Designing a minibinder against a DUF2141 domain-containing protein

The binder covers a surface of the DUF2141 domain-containing protein made mostly of loops, where methionines and prolines lie among charged residues, chiefly lysines, beside two strand phenylalanines.

Target sequence: MKKITVSSINPFIGLLLIFFGSSIQAQELPVKVIGIRSLKGNIIINVFKDQTSYDDEKPFKQFKFDKKPMDKGTMTLKLALEPGTYGITLLDDENSNGKIDKNLIRIPKEGFGFSNFFMTKMKKPAFEDFKIDLKAHPVVEIKVKYM

Starting binder, a 93-residue helical miniprotein: DEDEDDEDDEDDEGAGSFEDWIEKMYMGGHMKNFKNLDDASKKEVKARARRFLKMAEAEIEETEAKEELSEEDERDLRALRRMRRKLRRVLRQ

Structure prediction before any mutation:
Amino acid sequence: MKKITVSSINPFIGLLLIFFGSSIQAQELPVKVIGIRSLKGNIIINVFKDQTSYDDEKPFKQFKFDKKPMDKGTMTLKLALEPGTYGITLLDDENSNGKIDKNLIRIPKEGFGFSNFFMTKMKKPAFEDFKIDLKAHPVVEIKVKYM
Amino acid sequence: DEDEDDEDDEDDEGAGSFEDWIEKMYMGGHMKNFKNLDDASKKEVKARARRFLKMAEAEIEETEAKEELSEEDERDLRALRRMRRKLRRVLRQ
């Protein structure tokens, strides 16, 4: 009656448990954002998979975040993304605070940023400059630039 | 010095170029429609145009001061000079 349990470990069952435990789900990627200048409006995150979609402004996913959790210009975002290569852009849309002025000046977004890339020249970054590979478990930071 | 005559040429592979990106991102496309803006919007567009002009002129000057320009530097200069020209045009309206 003793010792029955040890030899019952079925490799097949162990593989199934590993497969279930590693089911392919989007993980929440933490993205640290720094340098946000105000609580006005919202943060817009666009996620691109390649240069073409980036050039065409057709994001694979878009996220929108309230700035209320921000502390001293810093906040961490959580993005639900499956493993893969992505380029992440940030727009600080200070005009989208929910208040609609009758005289709307539709000048969009006041700040922008790119995953692990800070723009220092007046030159549009290429997708290659800010792409990240989630399989490498990167630390992802976006520093917001205002011009 | 280079005034206007707007040569408008630009063949460049900078279509999706930086200047187009700046116009969408920071001007809302309003540089092309400047005449139709109300006065408050014109004032805001001009204020942004002054900031970008100052930045573009500084970067042009920095790049032109290099002893040797790469082919990338020359492409960047062409894009910056087109942007400078468009910004100056907005500021004269």
């Amino acid at each position: 009656m003793k010792k029955i349990t040890v030899s019952s470990i079925n490799p097949f069952i162990g593989l199934l448990l590993i497969f279930f435990g590693s089911s392919i789900q989007a993980q929440e990627l933490p993205v640290k954002v720094i340098g946000i200048r105000s609580l006005k409006g919202n943060i817009i995150i666009n996620v691109f998979k390649d240069q073409t979609s980036y050039d065409d402004e057709k994001p694979f996913k878009q996220f929108k975040f309230d700035k209320k959790p921000m502390d001293k210009g810093t906040m961490t975002l959580k993005l639900a993304l499956e493993p893969g290569t992505y380029g992440i852009t940030l727009l600080d849309d200070e005009n989208s605070n929910g208040k609609i002025d009758k005289n709307l000046i539709r000048i969009p977004k006041e700040g922008f940023g790119f995953s692990n890339f800070f723009m220092t020249k007046m030159k549009k970054p290429a997708f290659e400059d800010f792409k990240i590979d989630l399989k490498a478990h990167p630390v992802v930071e976006i520093k917001v630039k205002y011009m | 010095d280079e005034d206007e005559d707007d040569e408008d040429d630009e063949d460049d592979e900078g279509a999706g170029s930086f200047e187009d990106w700046i116009e969408k991102m920071y001007m809302g496309g309003h540089m092309k429609n400047f005449k139709n803006l109300d006065d408050a919007s014109k004032k805001e567009v001009k204020a942004r145009a002054r900031r970008f002009l100052k930045m573009a002129e500084a970067e042009i000057e920095e790049t032109e001061a290099k002893e040797e320009l790469s082919e990338e530097d020359e492409r960047d200069l062409r894009a910056l000079r087109r942007m400078r020209r468009k910004l100056r045009r907005v500021l004269r309206q």

All structures and binding effects here are computed predictions, not laboratory measurements. Substitutions are always in the binder, and residues numbered 100 or above always belong to the target. Each trial is compared with the current lead, initially the starting binder.

1. Problem: What comes of S to A at position 41, R to Q at position 48 and E to D at position 59, all in helix 3? Solution: Predicted binding is about the same. A41 and D59 keep their predecessors' contacts, while Q48 loses the salt bridge to target E110. New interactions, including a bridge from binder E62 to K121, may compensate.

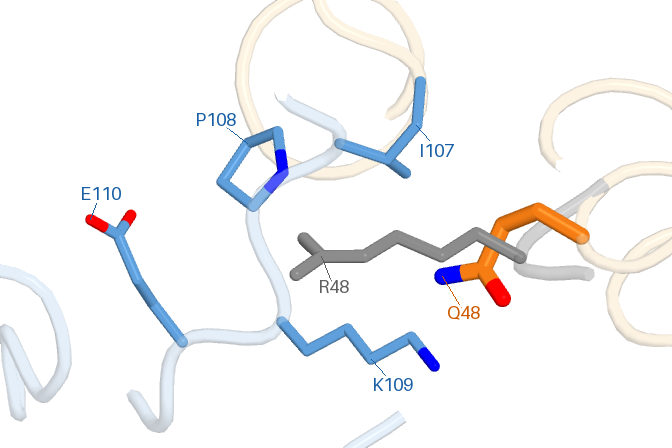
R to Q at position 48 near I107, P108, K109 and E110, with the old side chain gray, the new orange and target residues blue. Here and below, any dashes link polar atoms that lie close in one sampled model; only those that persist from model to model count as bonds in the text.

2. Problem: What about W to Y at position 21, E to V at position 59 and D to Q at position 76? Solution: The design is predicted to bind far more weakly. The original residues, on three helices, grip the target loop around M122. The variant has no reliable modelled placement, and no single substitution can be blamed.

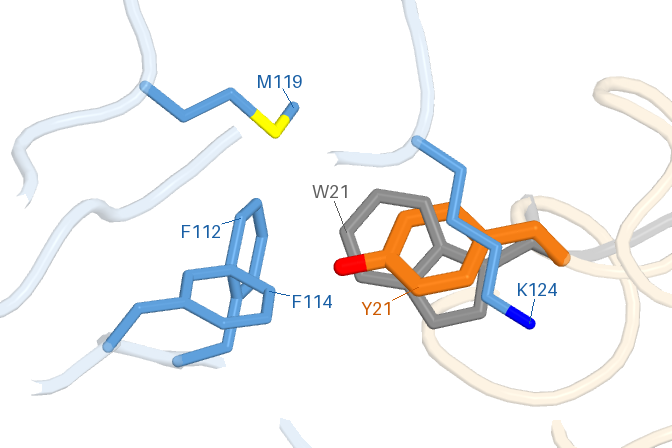
W to Y at position 21, with target F112, F114, M119 and K124.

3. Problem: What does A to E at position 40 do? Solution: Predicted binding hardly changes. Neither side chain makes a lasting target contact from this helix 3 site.

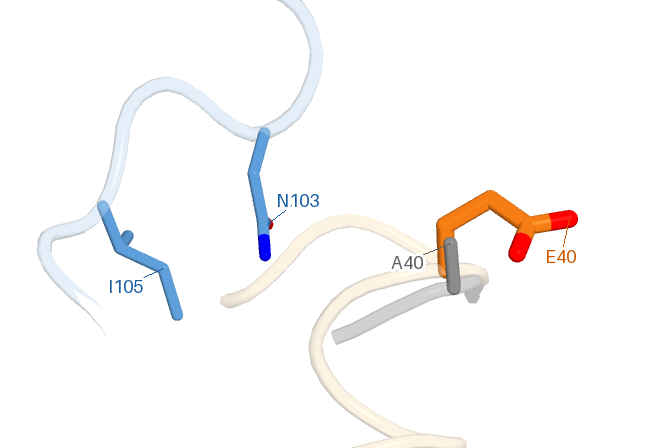
A to E at position 40, with target N103 and I105.

4. Problem: How does F to L at position 52 fare? Solution: The variant is predicted to bind more tightly and becomes the current lead. This helix 3 residue trades contact with target M147 for M122, while binder Y26 leaves F112. The smaller, still hydrophobic leucine may fit better near these methionines.

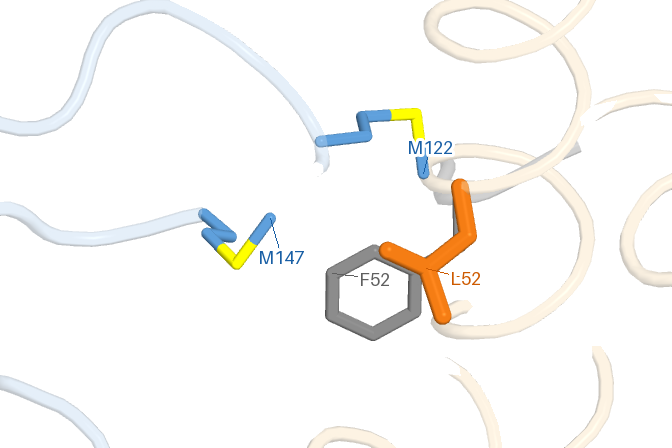
F to L at position 52, with target M122 and M147.

5. Problem: What follows from L to Q at position 37, E to H at position 59 and E to R at position 72? Solution: This combination is predicted to bind far more weakly. H59 loses the hydrogen bond to the target's M122 backbone, and R72 replaces a salt bridge to K123 with neighbouring positive charges. Both plausibly hurt, though neither is tested alone.

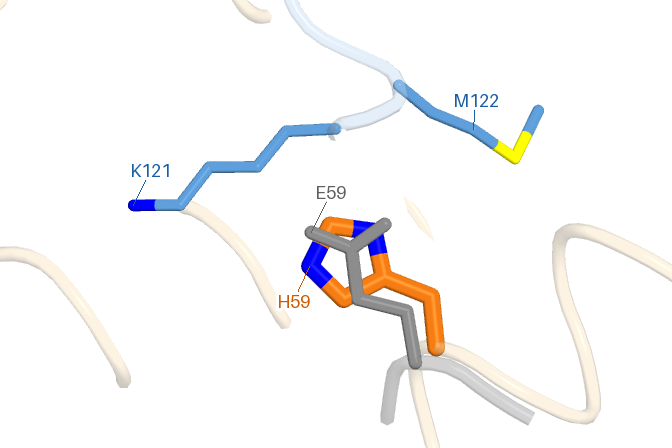
E to H at position 59, with target K121 and M122.

6. Problem: What happens with E to L at position 19? Solution: Modelled binding stays level. This helix 1 position has no consistent target contact, whether charged or hydrophobic.

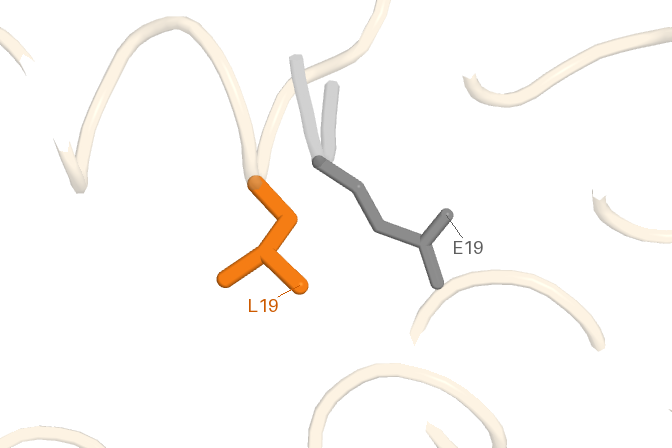
E to L at position 19, with no target residue near enough to draw.

7. Problem: How does W to L at position 21 compare? Solution: It is predicted to bind more weakly. From helix 1, tryptophan spans target F112, F114, M119, K124 and P125. Leucine reaches only M119 and K124, suggesting that this patch needs the broad ring.

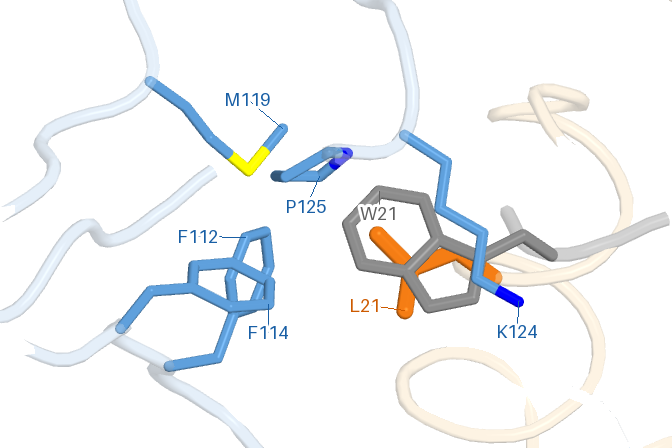
W to L at position 21, with target F112, F114, M119, K124 and P125.

8. Problem: What about H to L at position 30? Solution: Predicted binding is similar. Leucine in helix 2 only grazes target I107, and histidine's lost hydrogen bond to the R106 backbone appears dispensable.

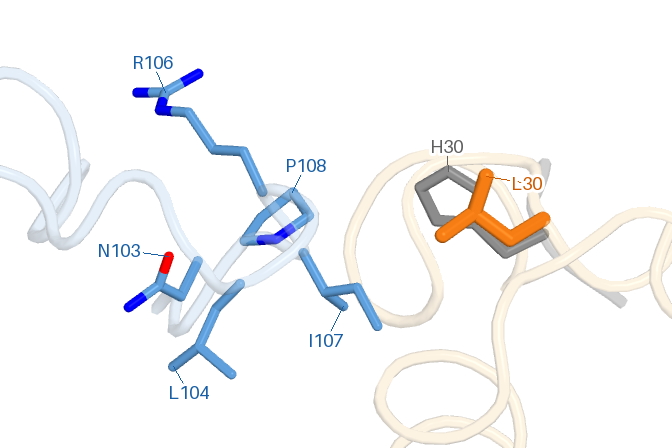
H to L at position 30, with target R106 and I107.

9. Problem: What does F to H at position 18 bring? Solution: Little changes in predicted binding. This helix 1 residue stays against target K123 and K124, exchanging packing on M122 for a hydrogen bond to the K124 backbone, perhaps an even trade.

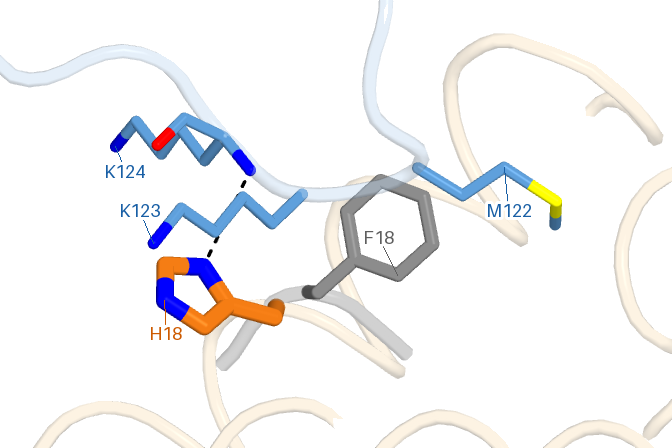
F to H at position 18, with target M122, K123 and K124.

10. Problem: What comes of F to A at position 18, H to S at position 30 and L to S at position 37? Solution: The design is predicted to bind far more tightly and becomes the current lead. A18 gives up phenylalanine's packing, S30 loses the bond to target R106, and loop position 37 remains out of steady contact. The binder resettles, bringing its W21 onto K123, I22 onto M122 and Y26 onto F112. Smaller side chains may permit this fit, but the credit cannot be divided.

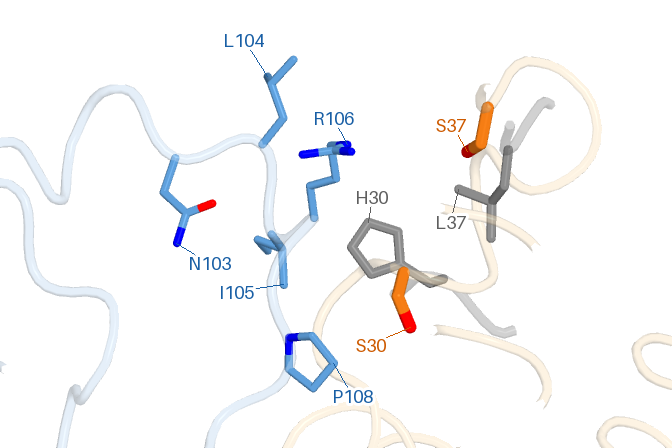
H to S at position 30 and L to S at position 37, with target I105, R106 and P108.

11. Problem: How does A to Q at position 18 fare? Solution: Predicted binding holds steady, so alanine stays. Glutamine adds a hydrogen bond to the target's K124 backbone, which may merely replace bonds to water.

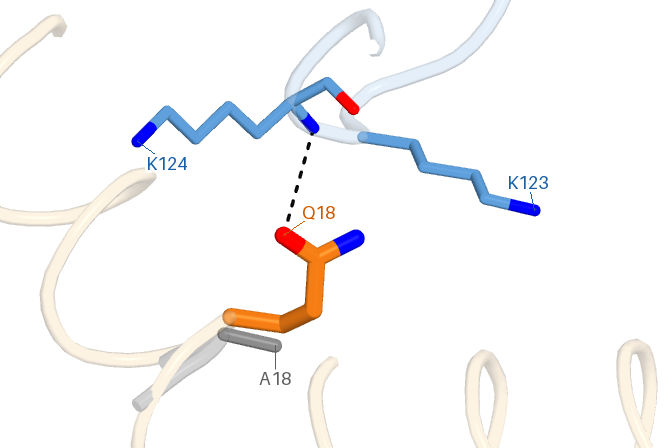
A to Q at position 18, with target K123 and K124.

12. Problem: What does E to A at position 44 do? Solution: The variant is predicted to bind far more weakly. This helix 3 glutamate has no stable target contact in the current lead, and alanine just brushes I107. The binder shifts, but the contacts do not explain the loss.

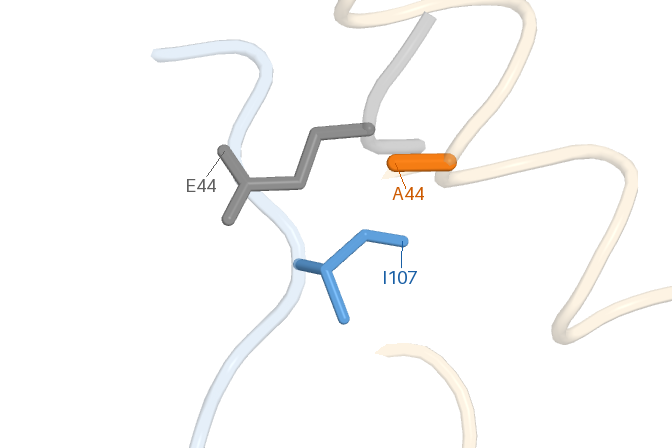
E to A at position 44, with target I107.

13. Problem: What happens with W to Y at position 21? Solution: With tyrosine, the binder is predicted to bind far more weakly. It moves, and the ring keeps target K123 and K124 but loses M119 and P125. An aromatic ring alone seems insufficient without tryptophan's size and shape.

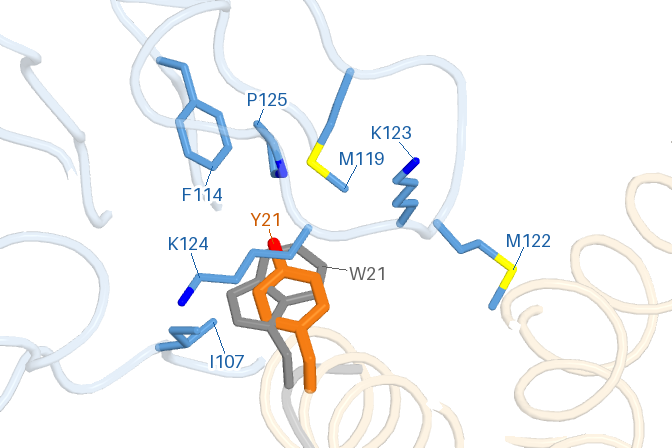
W to Y at position 21, with target M119, K123, K124 and P125.

14. Problem: How does E to D at position 59 fare alone? Solution: It is predicted to bind more weakly. Aspartate retains contact with target K121 and the bond to the M122 backbone, but no longer packs against M122. Shorter reach may matter here more than in trial 1, where the original glutamate also lacks that packing.

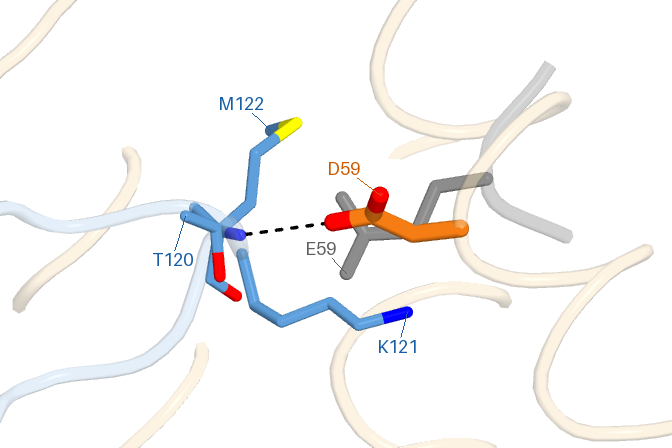
E to D at position 59, with target T120, K121 and M122.

15. Problem: What about R to M at position 48? Solution: The design is predicted to bind far more weakly. Methionine preserves packing on target P108 and M147, but loses the K109 backbone hydrogen bond and E110 salt bridge, and the binder shifts. Arginine's charged tip seems important in this arrangement, although the starting binder tolerates glutamine alongside other substitutions.

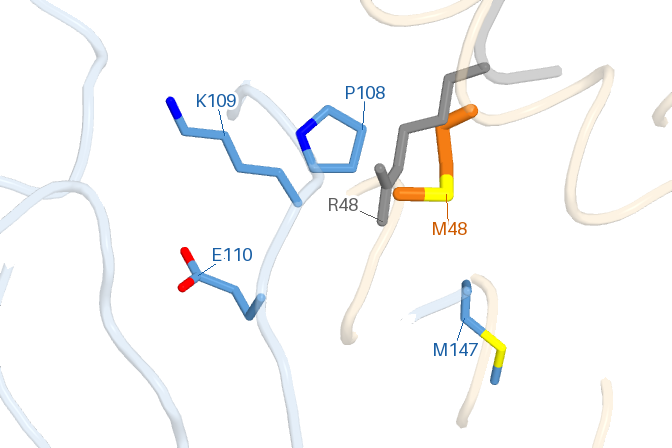
R to M at position 48, with target P108, K109, E110 and M147.

16. Problem: What follows from M to E at position 55? Solution: This version is predicted to bind far more weakly. The helix 3 methionine nestles against target M122 and M147, whereas glutamate scarcely meets either in the shifted complex. A charge probably suits this oily patch poorly.

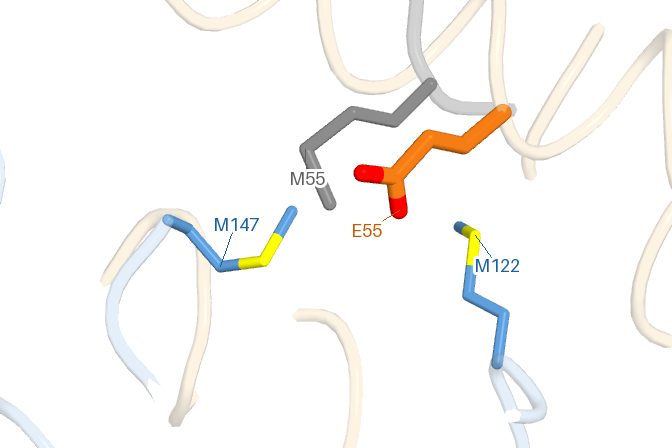
M to E at position 55, with target M122 and M147.

17. Problem: What comes of M to L at position 27, S to L at position 41 and E to D at position 59? Solution: The result is predicted to bind far more weakly. Both leucines only skim the target, the binder moves, and its D59 and I22 lack the earlier packing on M122. Trial 14 suggests that aspartate explains part of the loss.

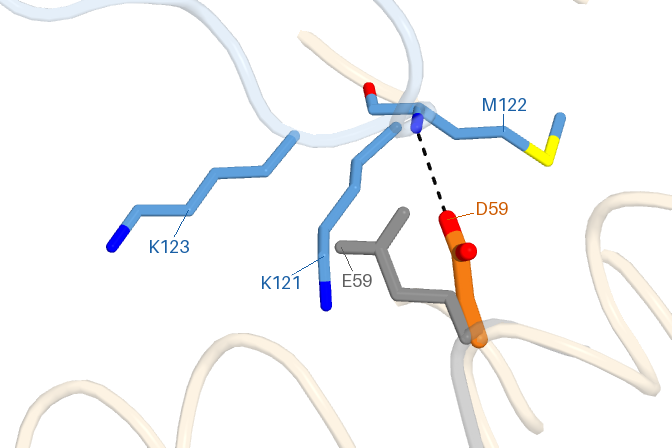
E to D at position 59, with target K121, M122 and K123 and the old binder overlaid on the new pose.

18. Problem: How do S to K at position 30, R to A at position 48 and L to F at position 52 combine? Solution: The binder is predicted to bind far more weakly. It repositions, with K30 lying along target L104 to I107 and F52 reaching M122 as well as M147, but A48 keeps none of arginine's contacts. That loss may outweigh the gains, though the substitutions are not separated.

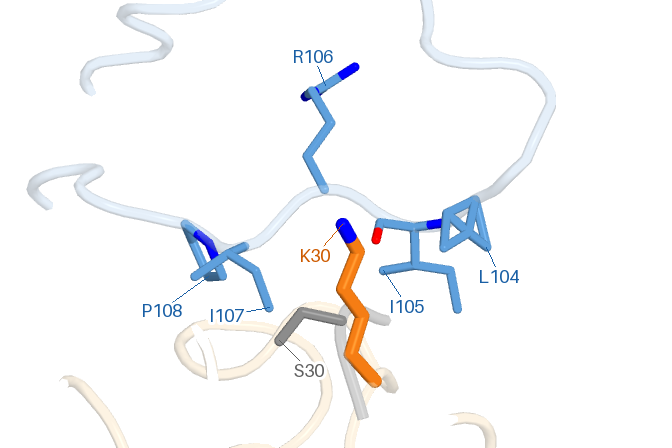
S to K at position 30, with target L104 through P108.

19. Problem: What does L to W at position 80 do? Solution: The variant is predicted to bind far more weakly. Tryptophan in helix 4 still packs against target M122 and adds a hydrogen bond to its backbone, but the binder shifts and its R48 loses the E110 salt bridge. The extra bulk may displace the wider interface.

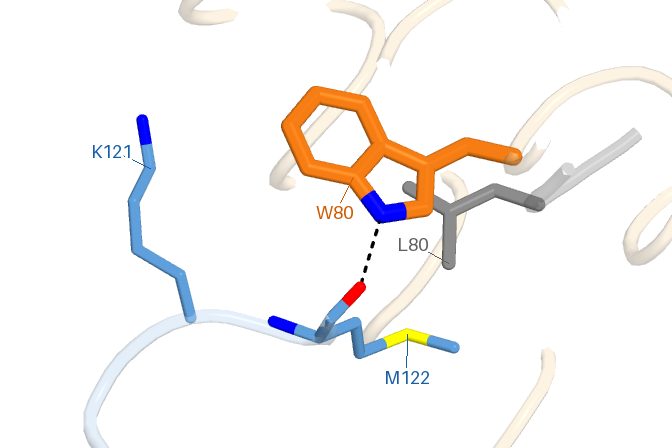
L to W at position 80, with target K121 and M122.

The best design is that of trial 10, predicted to bind far more tightly than the start. It carries A18, S30 and S37, together with L52 from trial 4.

Final sequence: DEDEDDEDDEDDEGAGSAEDWIEKMYMGGSMKNFKNSDDASKKEVKARARRLLKMAEAEIEETEAKEELSEEDERDLRALRRMRRKLRRVLRQ

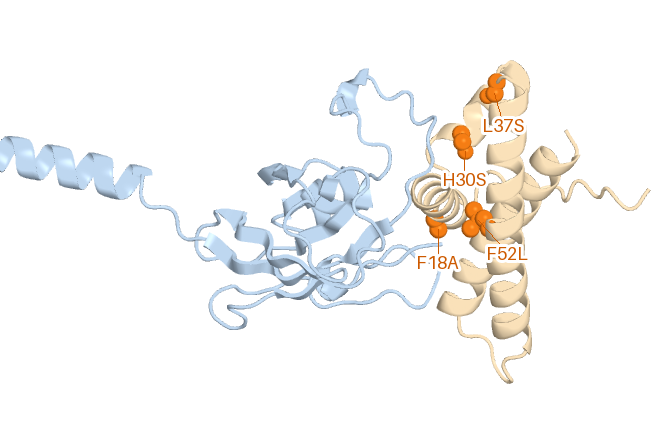
The final complex, with the target pale blue, the binder pale orange and side chains differing from the start as orange spheres.

The predictions favor a hydrophobic centre edged by complementary charges. Tryptophan at binder position 21 covers target M119 and K123 to P125, while binder I22, Y26, L52, M55 and L80 gather around M122 and M147. Arginine at 48 engages the K109 backbone and E110, and glutamate at 59 reaches K121 and M122. Binder E72 and D76 pair with K123, and binder K24 with target E57, though none is tested alone. Small residues at 18, 30 and 37 are favored as a set, as is glutamate at 44 for unclear reasons.

The predictions argue against shrinking 21 or 59, removing the charge at 48, placing an acid at 55 or enlarging 80, and against valuing a new hydrogen bond above the fit of the whole interface.